A histidine on a strand, flanked by leucines and lying between a helical face and a tryptophan-bearing loop, marks the binding site on 4a-hydroxytetrahydrobiopterin dehydratase from Vigna. The binder is a 63-residue miniprotein. All structures and binding effects described here are computed, and none was measured experimentally.

Target sequence: MAASHRSLTRLTDKKCVPCNLKELRPMSEDSAQTLMPQVPEWSLVNDGGVMKLRRSWTVRTFSKGLDFFRIVSVLAESEGHHPDLHLVGWNNVTIEIWTHAVGGLTENDFILAAKIDKLDVLDLLRRKPSD

Starting binder: MEKDYILKIILEDSNGNSFEVKVPKDSKDPTAEIYLPKDFKSITKLDFEFKGKKNPSIHIFKV

The two are predicted to dock like this:
């Protein structure tokens, strides 16, 4: 593995912080855009005025989608930051991440997204090389 | 004892809390929407029973 693109403060090196601080505010769109290169598979979406991170996967079966949800729930509990999970059309998984306390995005959302990207879920996914 | 359902979702968490959601048999779109309570921990069991012909959907919020 010759990936040499490193920085002192990668999202995956961080830990989510409690979201109940009164001074916490949602990120501006400009601030959110600066973090998007670290989570390039995710989309920045505006859902009814609430900025969210969204990513979708195609899993092999409905049961594999439920397995994916279970794996994500363990990570979410360990980070103390909790996403919304959707399994639609039997194999389409979508995860949406946002911070309810501020009605928008915080760095925690990006930290969780980056960590979800590192989960070992390839065996659950449908897109495989032909064999 | 219960009413007929087309979709049932069973969840358990790491503290032994258990949660069950049933979607009635007469639902046109077999979709379960689950809002986890604040004290629900990481999911240790997530199973389903489906009695229909169309693909079911599930949405779990604040997992």

Target residues are identified as such throughout; all others belong to the binder. Initially, the binder's fifth strand pairs with the target strand, forming backbone hydrogen bonds from I58 to target L87 and from I60 to target L85. L46 and F48, on the fourth strand, cover the target's helical F62, L66 and F69. Mutations are retained only where stated.

The first mutant, H59Y/V63W, comes out behind the starting design in the prediction. On the fifth strand, H59 hydrogen-bonds to target H86, whereas tyrosine lies against target H86 and V88 without that bond. The terminal W63 reaches target H100, where valine only grazed target H82. The added aromatic surface may not repay the lost polar pairing.

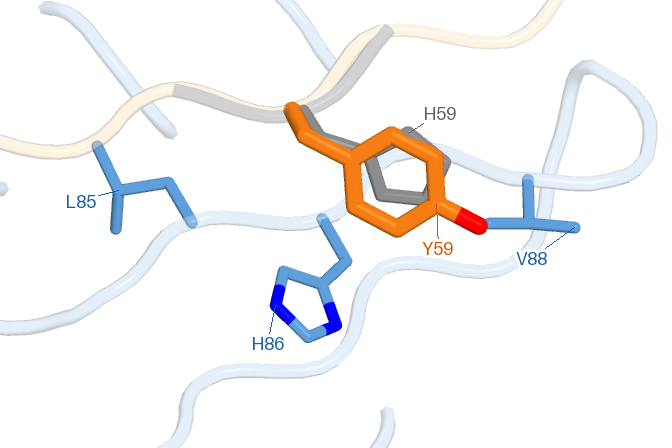
H59Y beside target L85, H86 and V88, with the old side chain gray, the new one orange and target residues blue. Throughout, dashed lines are the polar contacts of just the one model drawn; the text counts only contacts that most of the models share.

With K41G/S42A/F48Y, predicted binding is improved. Loop residue 41 gives up its salt bridge to target E77, and K62, on the fifth strand, forms one instead. A42 keeps serine's contacts with target V74 and E77, and Y48 still covers target F62 and L66. K62 may be the better-placed partner for the glutamate, although no mutation is isolated. All three are carried forward in the best design so far.

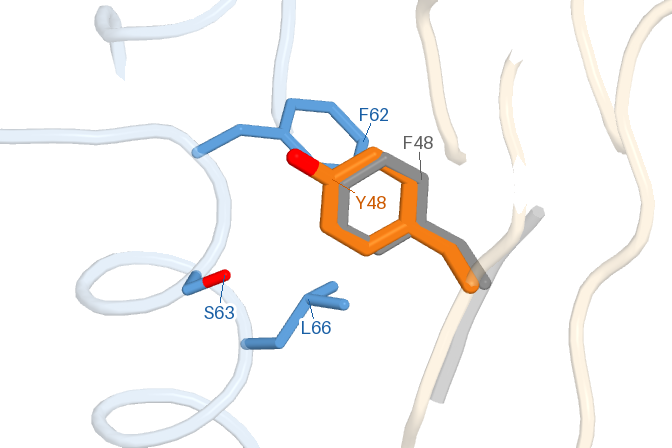
F48Y beside target F62, S63 and L66.

L7F/S57D/F61Y leaves predicted binding essentially unchanged. F7, on the first strand, reaches target F62, which leucine did not. On the fifth strand, D57 adds a hydrogen bond to the backbone of target G89, and Y61 retains contact with target D84 and H86. L46 loses target F69, so gains and losses may cancel.

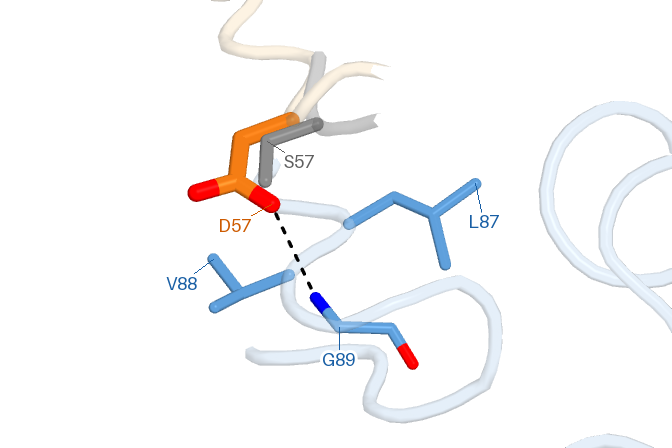
S57D beside target L87, V88 and G89.

For A42I/S57E, the prediction is also about level with the best design so far. I42 meets target V74 and E77 as alanine did, and E57 rests against target V88 as serine did. Neither longer side chain finds a new partner.

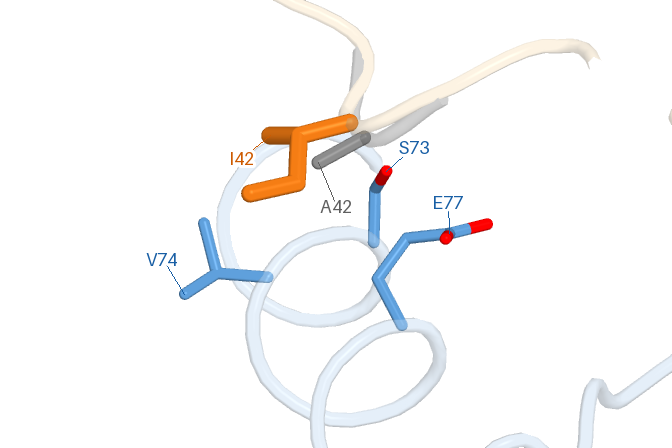
A42I beside target S73, V74 and E77.

A42N/H59F comes out far behind in the prediction. N42 hydrogen-bonds to the backbone of target E77 but leaves the nonpolar target V74. F59 touches target H86 and V88, yet its ring cannot form histidine's hydrogen bond. The K62 salt bridge and the bond from I43 to target S73 also disappear, suggesting a wider disturbance.

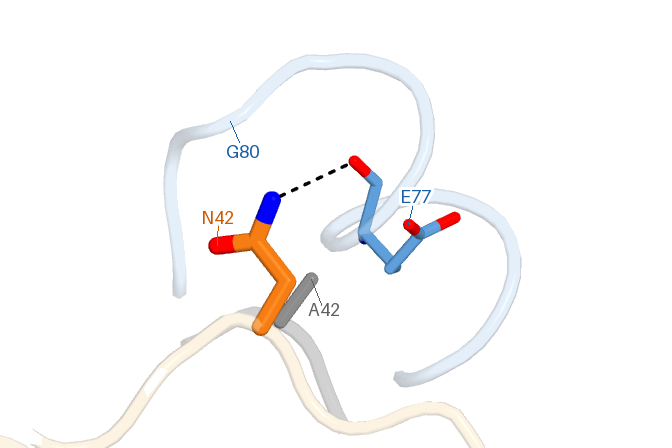
A42N near target E77 and G80, with the old binder laid onto the new pose.

Predicted binding is improved by N55P/V63Q. Like asparagine, the loop residue P55 lies against target G89 and W90, while position 63 lacks a stable contact before and after. F50, on the fourth strand, and P56 now also meet target W90. Proline restricts the backbone and may hold the loop around the indole ring, though Q63 is not tested separately. Both mutations join the best design so far.

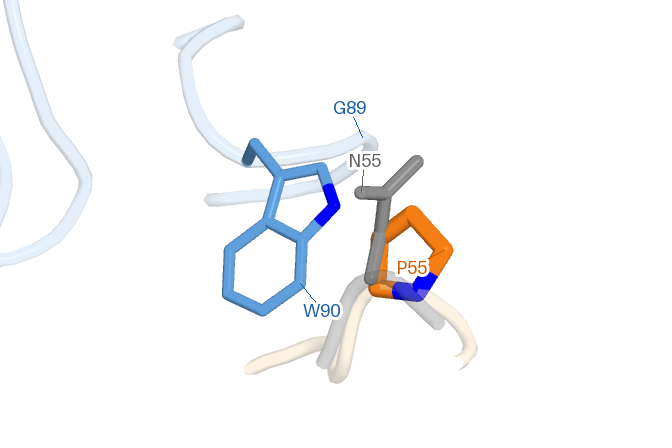
N55P beside target G89 and W90.

D39S/T44V/S57D reduces predicted binding. Loop position 39 stays clear of the target, and position 44, on the fourth strand, still only brushes target R70. D57 bonds to the target G89 backbone, but F50 loses target W90, and I43 and L46 lose target R70. These nonpolar contacts may be worth more than the new bond.

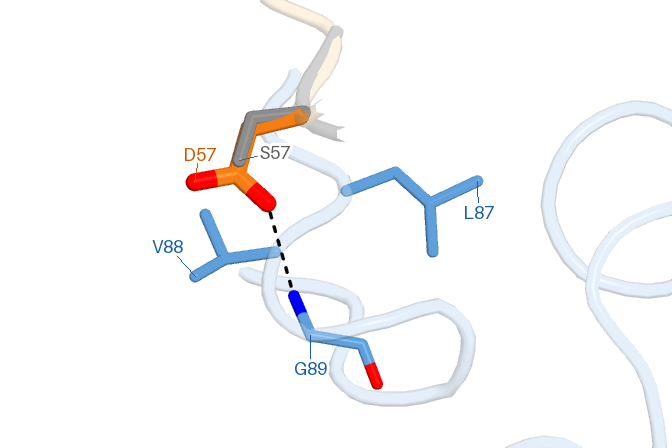
S57D beside target L87, V88 and G89.

S57D/F61Y also falls behind in the prediction. Y61 keeps phenylalanine's partners, and D57 replaces serine's glancing contacts with firmer ones to target V88 and G89. Nearby, F50 separates from target W90 and P55 from target G89. The same pair was tolerated alongside L7F in the earlier design, so its cost appears to depend on context.

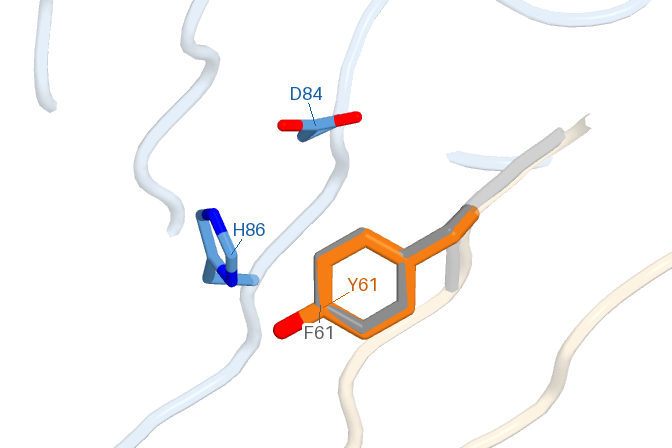
F61Y beside target D84 and H86.

In G41K/K51P/P55N, predicted binding is reduced. K41 restores its salt bridge to target E77, and loop position 51 remains out of contact. N55 touches target W90 but not G89, and both F50 and P56 withdraw from the tryptophan. This fits an organizing role for P55, although P51 could also alter the loop.

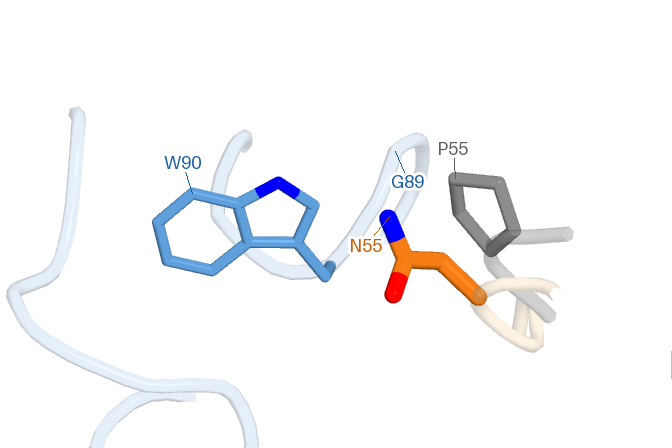
P55N beside target G89 and W90.

I43T/I58F/H59A produces a large reduction in predicted binding. In the loop, T43 adds a hydrogen bond to target S73 but loses isoleucine's contact with target R70. F58 extends beyond target F62 to target L66, F69 and L87, while A59 cannot hydrogen-bond to target H86. F50 and P56 also leave target W90. Broader hydrophobic contact at position 58 apparently does not offset these losses.

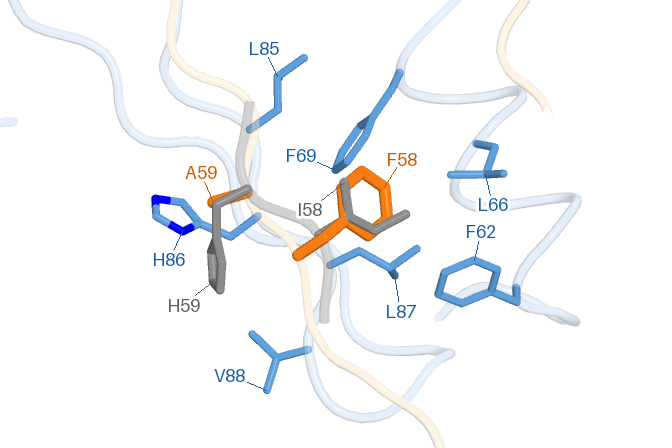
I58F/H59A among target F62, L66, F69, L85, H86, L87 and V88.

G41R/P55Y/K62N ends far behind in the prediction. R41 forms a salt bridge with target E77, but the shorter, neutral N62 loses lysine's bridge and its hydrogen bond to target H82, bonding through backbone to target D84 and H100 instead. Y55 meets target F62 and W90, while F50 and P56 lose the tryptophan. Either the relocated charge or the altered loop could be responsible.

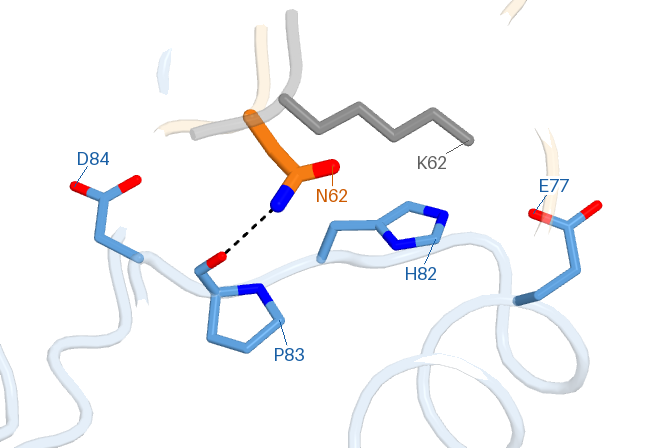
K62N beside target E77, H82, P83 and D84.

With F50L/I60K, predicted binding is sharply reduced. The smaller L50 no longer reaches target W90. K60 preserves the strand pairing and gains a salt bridge to target D84, but abandons isoleucine's side-chain contacts with target F69 and L85. A charged side chain is probably a poor match for that hydrophobic patch.

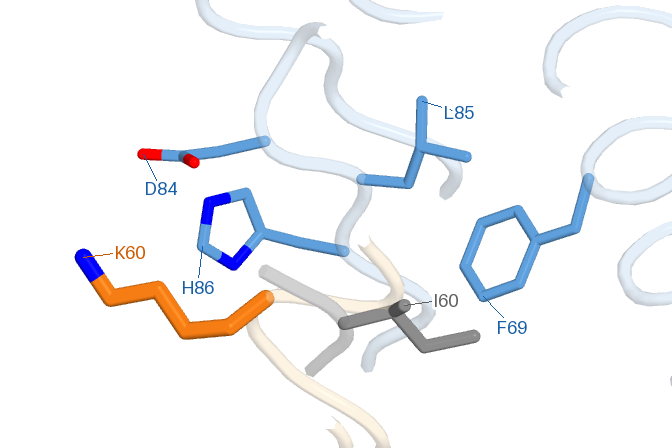
I60K beside target F69, D84, L85 and H86.

I43L/K45R/F61M makes no appreciable difference to predicted binding. L43 reproduces isoleucine's contacts with target R70 and S73, including the backbone hydrogen bond. R45, on the fourth strand, remains at the fringe of target R70. M61 keeps target D84 but loses target H86, suggesting that a ring is dispensable here.

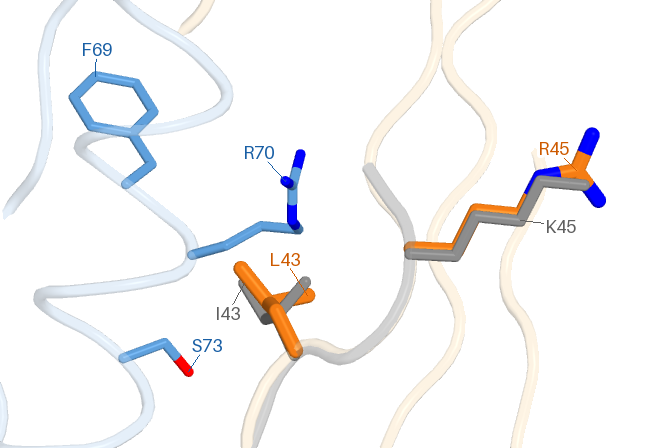
I43L/K45R beside target F69, R70 and S73.

Predicted binding is likewise about unchanged for L46I/F61Y. I46 holds target L66 and R70 but loses target F69, and Y61 keeps the contacts of phenylalanine. An aliphatic side chain of the same size seems sufficient at position 46.

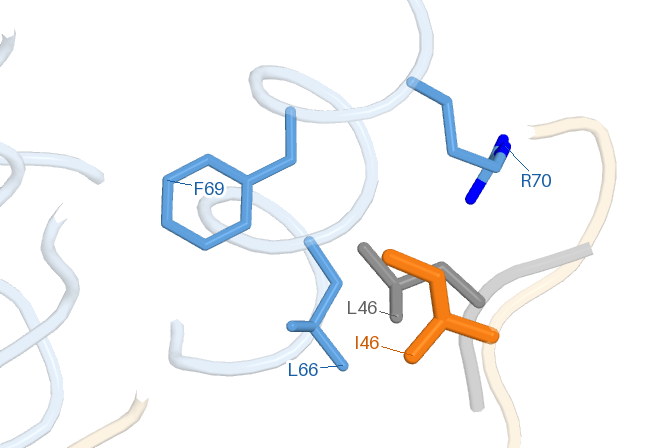
L46I beside target L66, F69 and R70.

I43V/L46K/K53L comes out far behind in the prediction. No reliable binding arrangement is obtained, so the new contacts are unknown. V43 shortens a side chain that met target R70 and S73, and L53 replaces a loop lysine that skimmed target W90. K46 is a plausible liability, bringing positive charge to a position that faced target L66, F69 and the cationic R70.

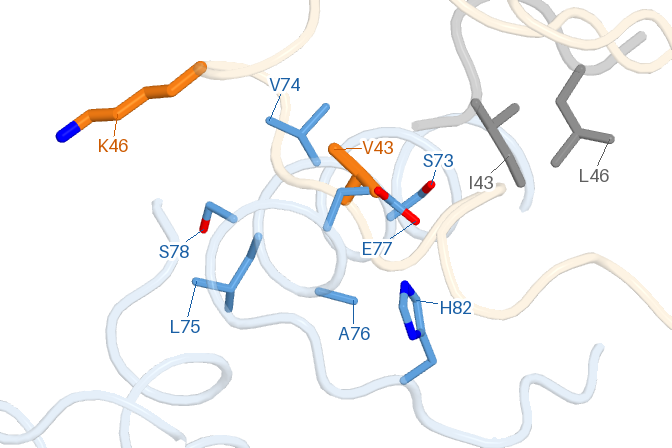
I43V/L46K laid onto the earlier design's pose, near target S73, V74, E77 and H82.

For I58S/H59S, predicted binding is greatly reduced, and the binder cannot be placed with confidence. Previously, I58 covered target F62 and H59 bonded to target H86. Serines offer little surface for either role and favor strand structure less than isoleucine does, which may undermine the pairing.

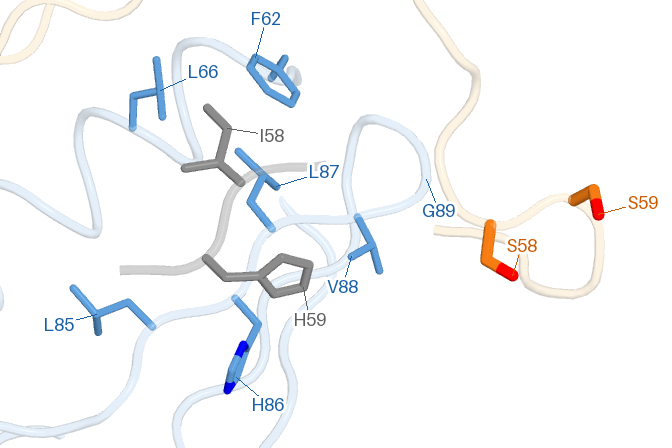
I58S/H59S laid onto the earlier design's pose, near target F62, L66, H86 and L87.

D29E/S57D comes out behind in the prediction. Loop position 29 has no persistent target contact with either acid. D57 again bonds to the target G89 backbone, while F50 and P56 lose target W90. Every D57 mutant of the P55 design loses the F50 contact, suggesting that aspartate interferes with this arrangement.

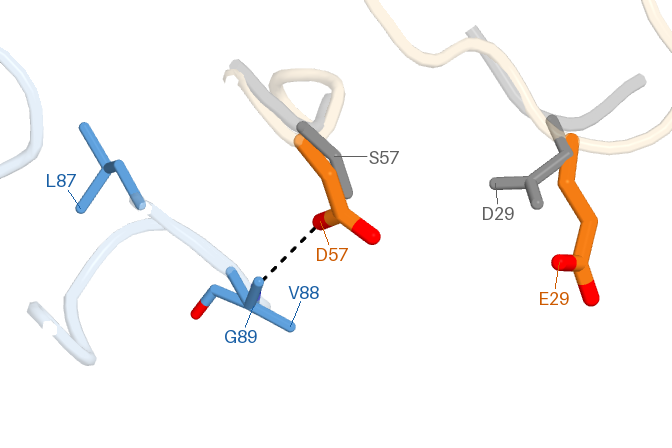
S57D, from D29E/S57D, beside target L87, V88 and G89.

P55F/H59T/I60H greatly reduces predicted binding. The modelled complex is too uncertain to assign contacts. The mutations remove the proline beside target W90, the histidine paired with target H86 and the isoleucine against target F69 and L85, and their effects cannot be separated.

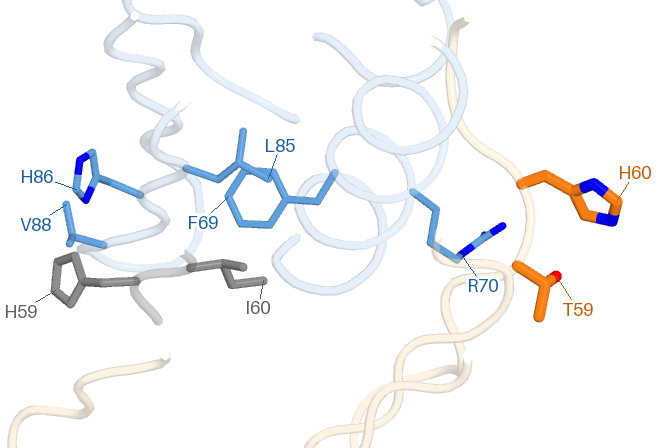
H59T/I60H laid onto the earlier design's pose, near target F69, L85 and H86.

The best design overall carries K41G/S42A/F48Y/N55P/V63Q. Its predicted binding is improved over the start, and its interface is modelled with confidence.

Final binder: MEKDYILKIILEDSNGNSFEVKVPKDSKDPTAEIYLPKDFGAITKLDYEFKGKKPPSIHIFKQ

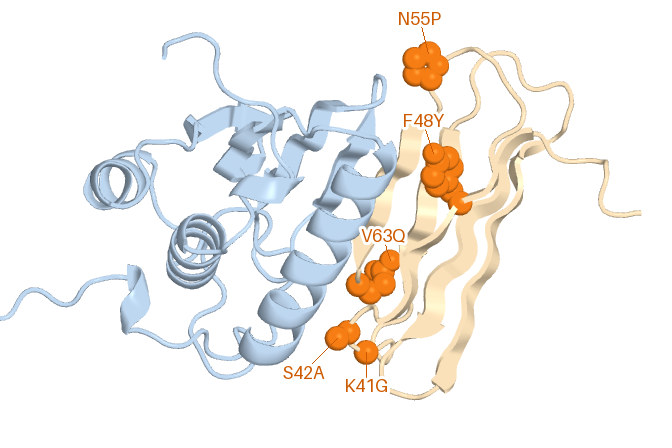
The final complex, with the target pale blue, the binder pale orange and side chains that differ from the start as orange spheres.

Against this target, the predictions favor a strand paired with target L85 and L87, with hydrophobic side chains at binder positions 58 and 60 and histidine at 59 bonding to target H86. Every mutant lacking H59 falls behind, although each carries other mutations. The target's helical face suits nonpolar contact from position 42, isoleucine or leucine at 43 and 46, and an aromatic ring at 48. F50, P55 and P56 gather around target W90, and K62 is the preferred partner for target E77. Position 61 tolerates phenylalanine, tyrosine or methionine.

The predictions argue against lysine at 46 or 60, serine at 58, and aspartate at 57 when P55 is present. They disfavor new hydrogen bonds or salt bridges gained at the expense of the hydrophobic contacts or the histidine pairing.